Antibody mutations against an oomycete 10 kDa chaperonin

The starting design is an antibody Fv that sits on strands and loops of the 10 kDa chaperonin from Oomycota. Residues are numbered sequentially along each chain, not by an antibody scheme.

Target: MSSLRKLVPFGNRVLVKRFEAVAKTASGIYLPDAESKQQNEGEVVAVGPGARAPDGTLIPAQSAVGDKVLLPEYGGSSVKLGDKELFLFRDEDILGKLE

Starting design: VH: QVQLPESGPRLVKPSETLSLTCSVSGESISSSDSIWTWIRQHPGKGLEWIGNIFYSGRAHYSPSLKTRLTISIDTSKNQFYLRLNSATAADTAVYYCARGYNLAALEPRPGDLEVVWGQGTTVTVSS VL: DIVMTQSPLSLPVTPGEPASISCRSSQSLLDSDGDNYLDWYLQKPGQSPQLLIYLASNRASGVPDRFSGSGSGTYFTLKISRVEAEDVGVYYCMQNLERTRTFGQGTKVEIK

Here is the predicted structure of the unmutated complex.
């Protein structure tokens, strides 16, 4: 049986699929400036095993697979998985979970 | 070989809770790239996605059912569950569980993907 | 929710001939990652659905090469190059782009 290729984060890292940026006005007119500020959200697709505390206790990430999260405007390491662009964040750099 | 038999009561009275279990065999339910899914098919009609759950316990629900629906998982028993409160005749259907994949997190190759469905269980909501 | 519309809803076929089913979505299924999140399923009589095609054009495990998928954005096609008697059943497209997955209404393929 062939195995599917995937990325497994180490430590307290969290792999996120960012939601697509749409660079247009509320009226639907596309802006020439490609920078967009509305897409600082994503879905968690993989989570590392956690970080070690000084006493050796494993501290799991606060994020879990399937969570919708709010991301900082910049940051995260871009990672390619085939044609897919994913982003690797440290758990503490994720701004919050959206319910 | 992966199998996903559904089990639970086949007759549910109106206003009661419809409860089903999917027992996963041949694979650990703790797979991080699997999405454990419930789908139903009303008599003579097409397929309707109900919701899914990740091994983490995070669930996603169909908006039309969200207020009545709970999906949960027990990784120690290798099972996941469907609870649909306040059942009505409109909930009469064949219910399937399935192993889906988070395709956004995977690099699929032709022929590599195997989605497995249970055999289905008919649930009738009637007095 | 993304509405999926299949055509035709009923498709009588002759074994040995090609067949084609189309699926249209109310929103683009092309994600920023370059993939179209459109899957095809077949439900043979008396059976559970089985995956045929994922991400618009990739055959699932064990699916014969007479099945092919194509399309992008809002319009997709499933083709069977030479229909066999075992290909009868109801074919569904499904979008897997949004959390709320939605299916087309189905295309019943049957022998003339």
């Amino acid at each position: 049986m062939s195995s599917l290729r995937k990325l497994v984060p180490f430590g307290n890292r969290v792999l996120v699929k960012r939601f697509e940026a749409v660079a247009k006005t509320a009226s639907g007119i596309y802006l020439p400036d490609a920078e967009s500020k509305q897409q600082n959200e994503g879905e968690v697709v993989a989570v590392g095993p956690g970080a070690r505390a000084p006493d050796g206790t494993l501290i799991p990430a606060q994020s879990a697979v399937g969570d919708k999260v709010l991301l900082p405007e910049y940051g995260g390491s871009s990672v390619k998985l085939g044609d897919k662009e994913l982003f690797l964040f440290r758990d503490e750099d994720i701004l919050g979970k959206l319910e | 070989q992966v199998q996903l038999p559904e089990s639970g009561p086949r007759l549910v009275k109106p206003s009661e809770t419809l409860s089903l279990t999917c027992s996963v065999s041949g694979e650990s339910i703790s797979s991080s790239d699997s999405i454990w899914t419930w789908i139903r098919q009303h008599p003579g009609k097409g397929l309707e996605w109900i919701g899914n759950i990740f091994y983490s316990g995070r669930a996603h629900y169909s908006p039309s059912l969200k207020t009545r629906l709970t999906i949960s998982i027990d990784t120690s028993k290798n099972q996941f569950y469907l609870r649909l409160n306040s059942a009505t005749a409109a909930d009469t259907a064949v219910y399937y569980c399935a192993r889906g994949y988070n395709l956004a997190a995977l690099e699929p190759r032709p022929g590599d993907l195997e989605v497995v469905w249970g055999q289905g269980t008919t649930v009738t909501v009637s007095s | 929710d993304i509405v999926m519309t299949q055509s035709p809803l009923s498709l009588p076929v002759t074994p040995g001939e090609p067949a084609s089913i189309s699926c249209r979505s109310s929103q683009s299924l092309l994600d920023s990652d370059g993939d179209n999140y459109l899957d095809w399923y077949l439900q043979k009589p008396g059976q559970s659905p089985q995956l045929l095609i994922y991400l618009a054009s990739n055959r699932a495990s064990g699916v014969p090469d007479r099945f092919s998928g194509s399309g992008s954005g809002t319009y997709f096609t499933l083709k069977i190059s030479r229909v066999e008697a075992e290909d009868v059943g109801v074919y569904y497209c499904m979008q897997n782009l949004e959390r709320t997955r939605t299916f087309g209404q189905g295309t019943k393929v049957e022998i003339k």

Heavy-chain CDR-H2 lies against target V65, G66 and D67, while CDR-H3 reaches the target's S3 to K6 loop and L81 to K84. Aspartates in light-chain CDR-L1 pair with target K17 and K84. All structures and binding effects here are computed, not measured. Each mutant is made from, and compared with, the running best.

The first mutant, heavy-chain S to I at position 56, is predicted to impair binding severely. The serine hydrogen-bonds to the backbone of target V65. Isoleucine has no hydroxyl to do this, and the complex cannot be reliably modelled.

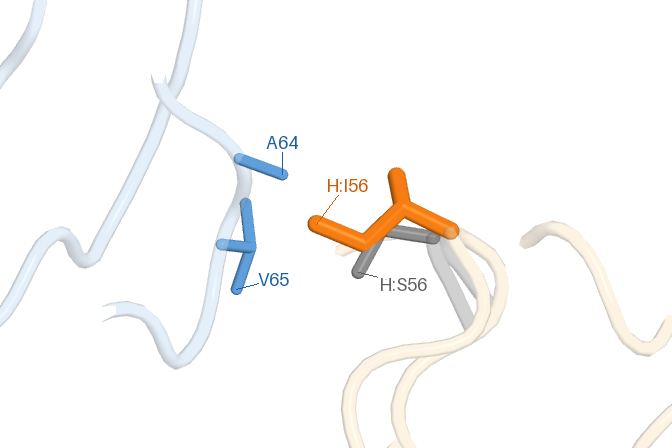
Heavy-chain S to I at position 56, overlaid on the earlier pose near target A64 and V65, with the old side chain gray, the new orange and target residues blue. These views use one predicted model apiece and draw its polar contacts as dashes; the discussion ignores those that don't recur across predictions.

Heavy-chain L to Y at position 103 and P to S at position 108 together are predicted to impair binding. L103 makes a backbone hydrogen bond to target K84, and P108 grazes target L4 and K84. Added bulk or a looser CDR-H3 could be responsible, but the mutant's placement is uncertain.

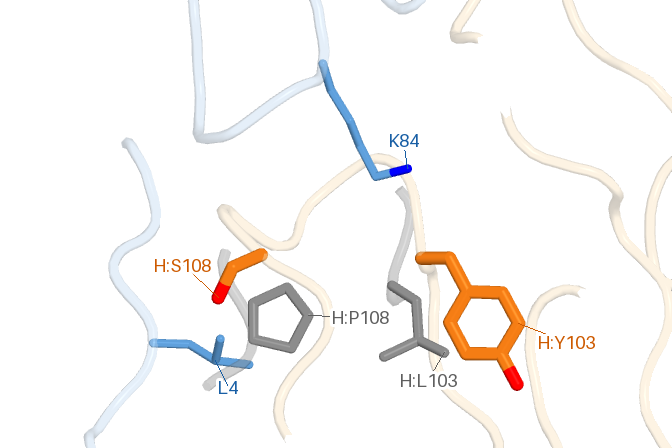
Heavy-chain L to Y at position 103 and P to S at position 108, with target L4 and K84.

Combining heavy-chain S to Y at position 56 with light-chain D to N at position 33 is predicted to impair binding greatly. The pair removes the serine that bonds to target V65 and the charge that pairs with target K17 and K84. No dependable pose emerges, and their effects cannot be separated.

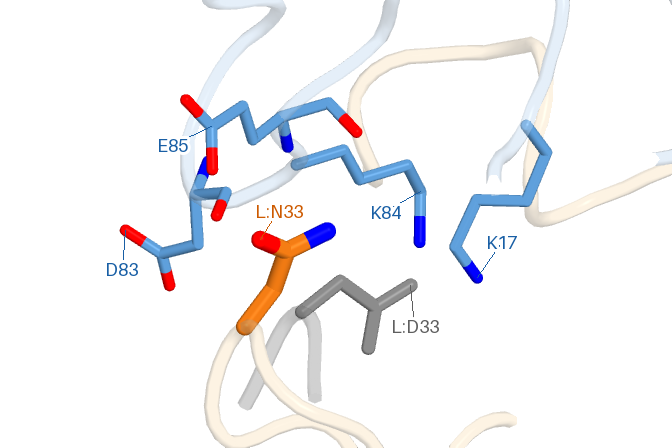
Light-chain D to N at position 33, overlaid on the earlier pose near target K17, D83, K84 and E85.

Light-chain D to S at position 31 is predicted to impair binding. The aspartate forms a salt bridge with target K17 but also lies near the like-charged E20. The attraction probably outweighs the repulsion, although the serine's contacts are unresolved.

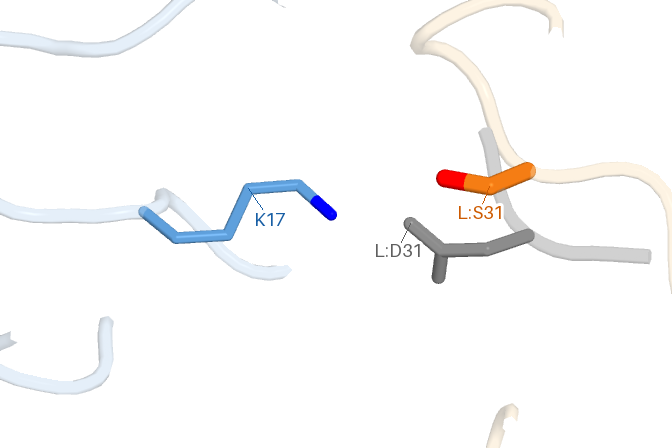
Light-chain D to S at position 31, with target K17.

With heavy-chain S to K at position 56, binding is predicted to be heavily impaired, and the pose is again unreliable. Lysine can donate hydrogen bonds but is much longer than serine, suggesting that the target V65 backbone needs a short partner.

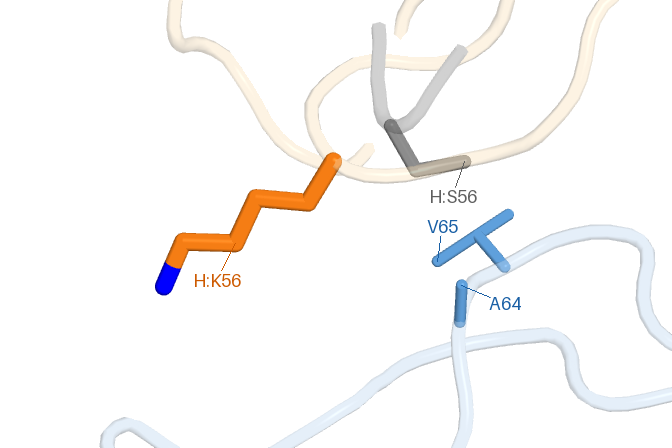
Heavy-chain S to K at position 56, with target A64 and V65.

Heavy-chain S to H at position 32, paired with E to Y at position 114, is predicted to impair binding. S32 only brushes target K6 and V65, and E114 has no lasting contact. These contacts do not explain the result, and the mutant has no clear pose.

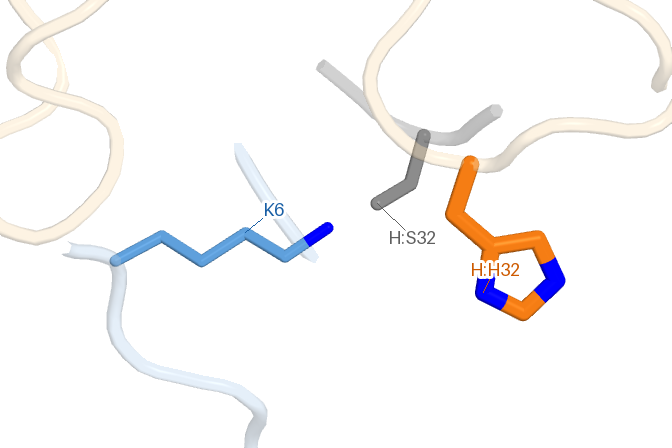
Heavy-chain S to H at position 32, overlaid on the earlier pose near target K6.

Heavy-chain F to K at position 54 plus light-chain D to Y at position 33 is predicted to impair binding sharply. The phenyl ring resting on target V65 and G66 is removed, as is the charge facing target K17 and K84. Either loss could matter, and the new arrangement is uncertain.

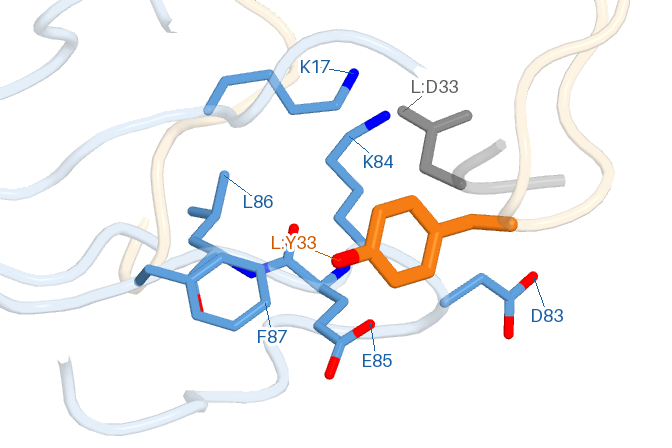
Light-chain D to Y at position 33, overlaid on the earlier pose near target K17 and D83 to F87.

Heavy-chain R to S at position 58 is predicted to improve binding. Arginine forms salt bridges with target D67 and E99. Serine gives these up but stays against G66, hydrogen-bonding to the G66 and D67 backbone and the D67 side chain. A short hydroxyl seems to fit this strand better than a long, charged arm. Heavy-chain S32 also gains a hydrogen bond to target K6. This mutant becomes the running best.

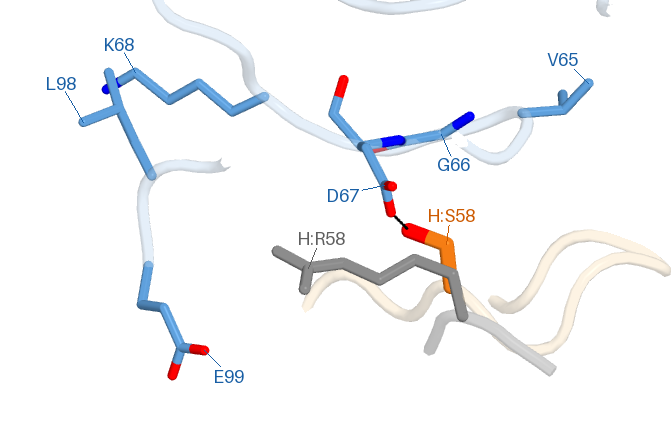
Heavy-chain R to S at position 58, with target V65 to K68, L98 and E99.

Heavy-chain Y to V at position 55 with E to D at position 107 leaves predicted binding about the same. Valine loses the tyrosine's contact with target V65. Aspartate drops a hydrogen bond to target G82 but keeps the salt bridge and backbone bond to R5, which may be why the pair is tolerated. Neither mutation is kept.

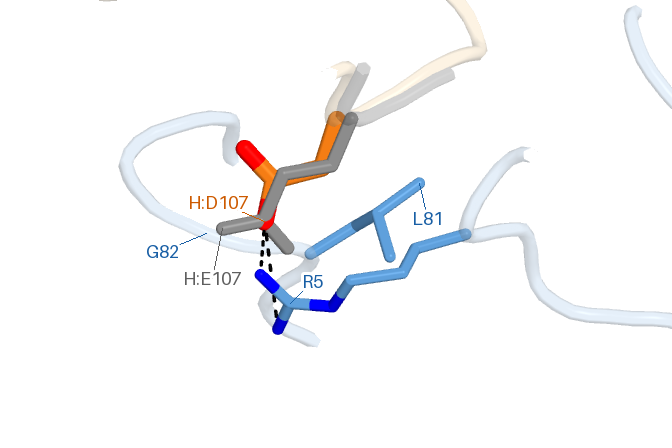
Heavy-chain E to D at position 107, with target R5, L81 and G82.

Heavy-chain N to D at position 102 is predicted to impair binding. The neutral asparagine lightly touches target E43 and V45. Aspartate puts a negative charge beside E43, so repulsion is the likely cause.

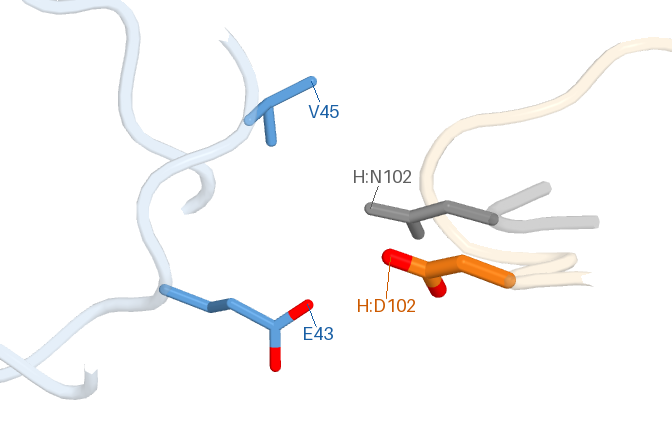
Heavy-chain N to D at position 102, with target E43 and V45.

Heavy-chain S to V at position 58 and L to N at position 106 are jointly predicted to impair binding severely. Valine lacks the hydroxyl that bonds to target G66 and D67, while asparagine replaces a hydrophobic side chain loosely touching target L4 and L81. Either could contribute, and no trustworthy pose results.

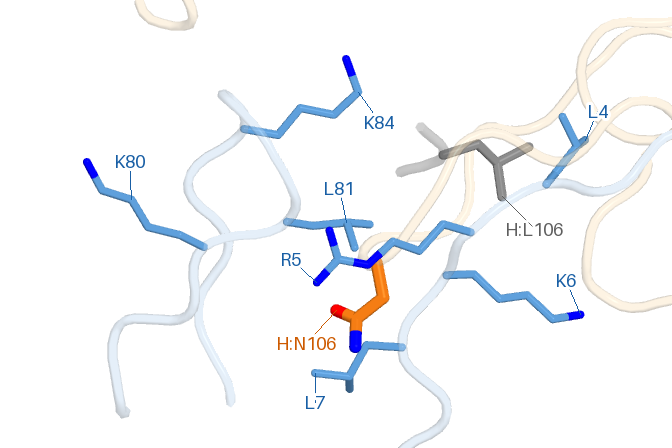
Heavy-chain L to N at position 106, overlaid on the earlier pose near target L4 to L7, K80, L81 and K84.

Heavy-chain E to D at position 107, now with D to E at position 112, is predicted to improve binding. D107 again holds target R5 and L81 without the bond to G82. At 112, a glancing contact shifts from target S3 to L4. Both charges are preserved, and the contacts offer no clear reason for the gain. Both mutations enter the running best.

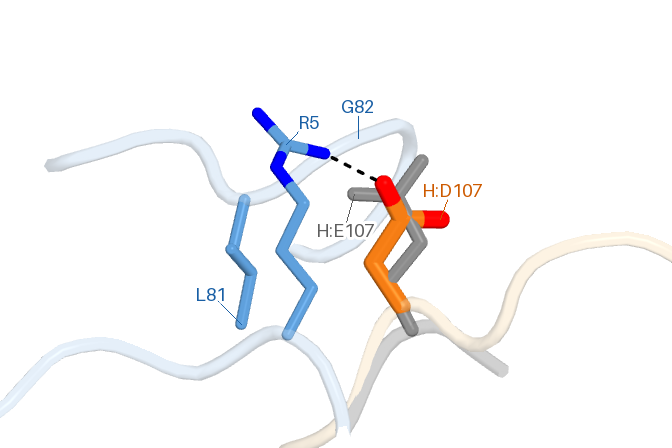
Heavy-chain E to D at position 107, with target R5, L81 and G82.

Light-chain S to T at position 32 makes little difference to predicted binding. A backbone hydrogen bond to target E20 gives way to a faint contact with K17, suggesting that this bond contributes little. The serine stays.

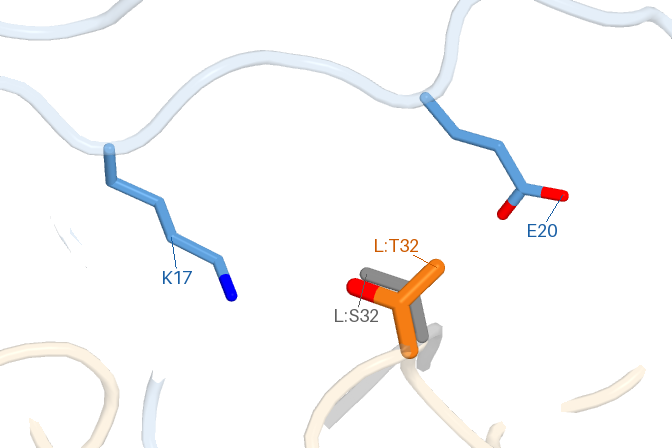
Light-chain S to T at position 32, with target K17 and E20.

Heavy-chain F to Q at position 54 is predicted to impair binding greatly. Flexible, polar glutamine probably cannot replace the flat ring covering target V65 and G66, and the mutant cannot be placed with confidence.

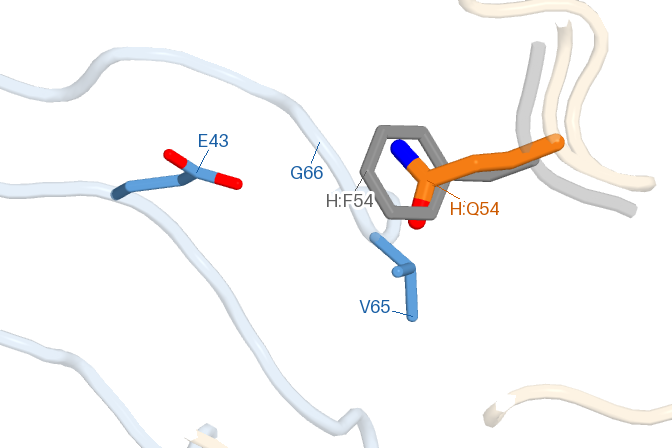
Heavy-chain F to Q at position 54, with target E43, V65 and G66.

When heavy-chain Y to I at position 101 accompanies light-chain D to L at position 31, binding is predicted to be badly impaired. Isoleucine loses the tyrosine's contact with target L4. Leucine rests against target E20 but forfeits the K17 salt bridge. Heavy-chain D107 also shifts toward the like-charged target D83, so the damage may have several sources.

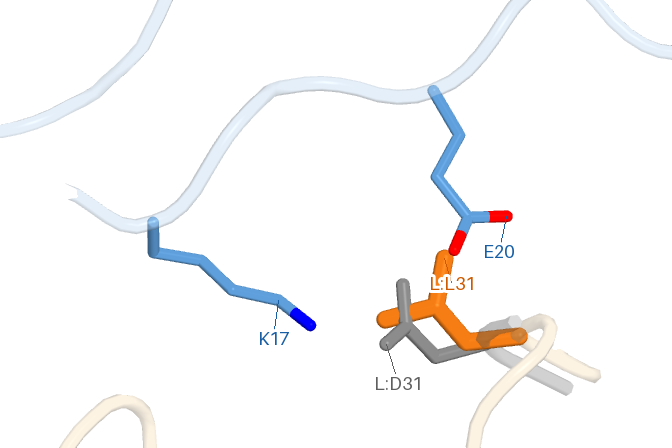
Light-chain D to L at position 31, with target K17 and E20.

Heavy-chain L to I at position 103 with light-chain D to N at position 33 is predicted to improve binding. The backbone hydrogen bond to target K84 passes from heavy-chain 103 to L106. Light-chain N33 still lies against K84, trading the salt bridge for a hydrogen bond to the target E85 backbone. Light-chain D35 pairs with K84 too, which may make the lost charge affordable. Neither mutation can be credited alone, and both join the running best.

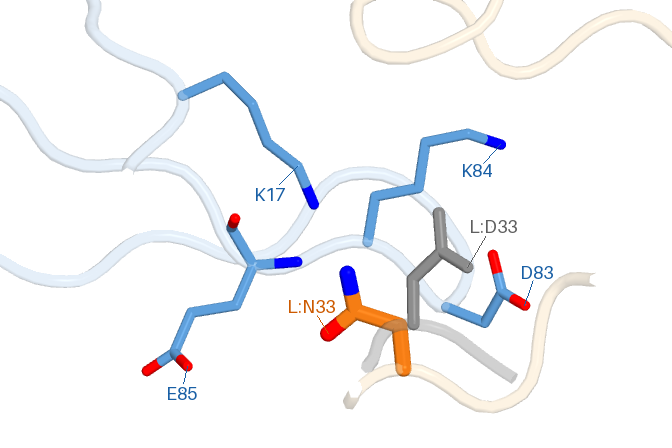
Light-chain D to N at position 33, with target K17, D83, K84 and E85.

Heavy-chain L to I at position 113 is predicted to improve binding and is kept. Contact with target L4 becomes lighter, and heavy-chain E112 loses its contact with target S2, so the contacts do not account for the gain.

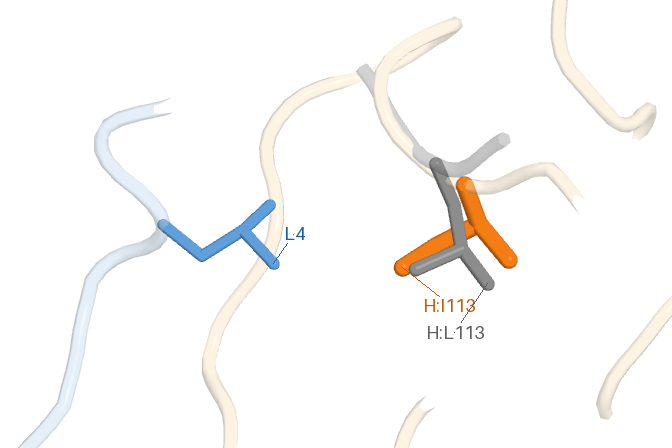
Heavy-chain L to I at position 113, with target L4.

This last mutant is the overall best, with a confidently modelled interface and predicted binding far better than the start. It carries heavy-chain S58, I103, D107, E112 and I113, and light-chain N33.

Final design: VH: QVQLPESGPRLVKPSETLSLTCSVSGESISSSDSIWTWIRQHPGKGLEWIGNIFYSGSAHYSPSLKTRLTISIDTSKNQFYLRLNSATAADTAVYYCARGYNIAALDPRPGEIEVVWGQGTTVTVSS VL: DIVMTQSPLSLPVTPGEPASISCRSSQSLLDSNGDNYLDWYLQKPGQSPQLLIYLASNRASGVPDRFSGSGSGTYFTLKISRVEAEDVGVYYCMQNLERTRTFGQGTKVEIK

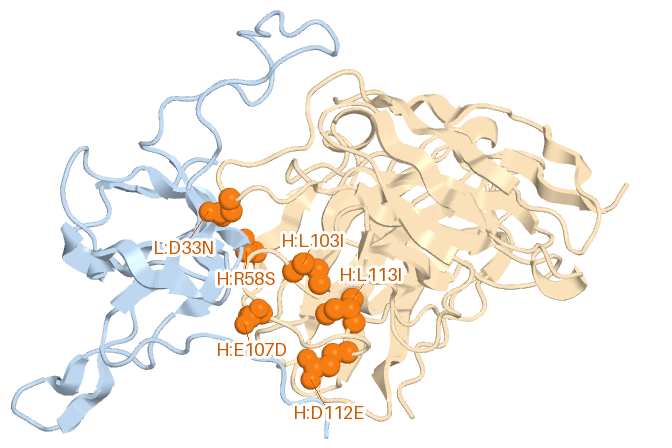
The final complex, with the target pale blue, the binder pale orange and side chains that differ from the start as orange spheres.

The predictions favor a close fit along target V65 to D67, with an aromatic ring at heavy-chain 54 and small hydroxyl side chains at 56 and 58. In CDR-H3, they favor an acid at 107 for target R5, and the best design keeps Y101 and L106 against target L4, though neither was tested alone. In the light chain, they favor an aspartate at 31 for target K17, while neutral N33 serves beside K84 and E85 with D35 supplying the charge. They argue against larger side chains at heavy-chain 56, polar replacements at heavy-chain 54, removing the charge at light-chain 31, and an acid at heavy-chain 102 beside target E43.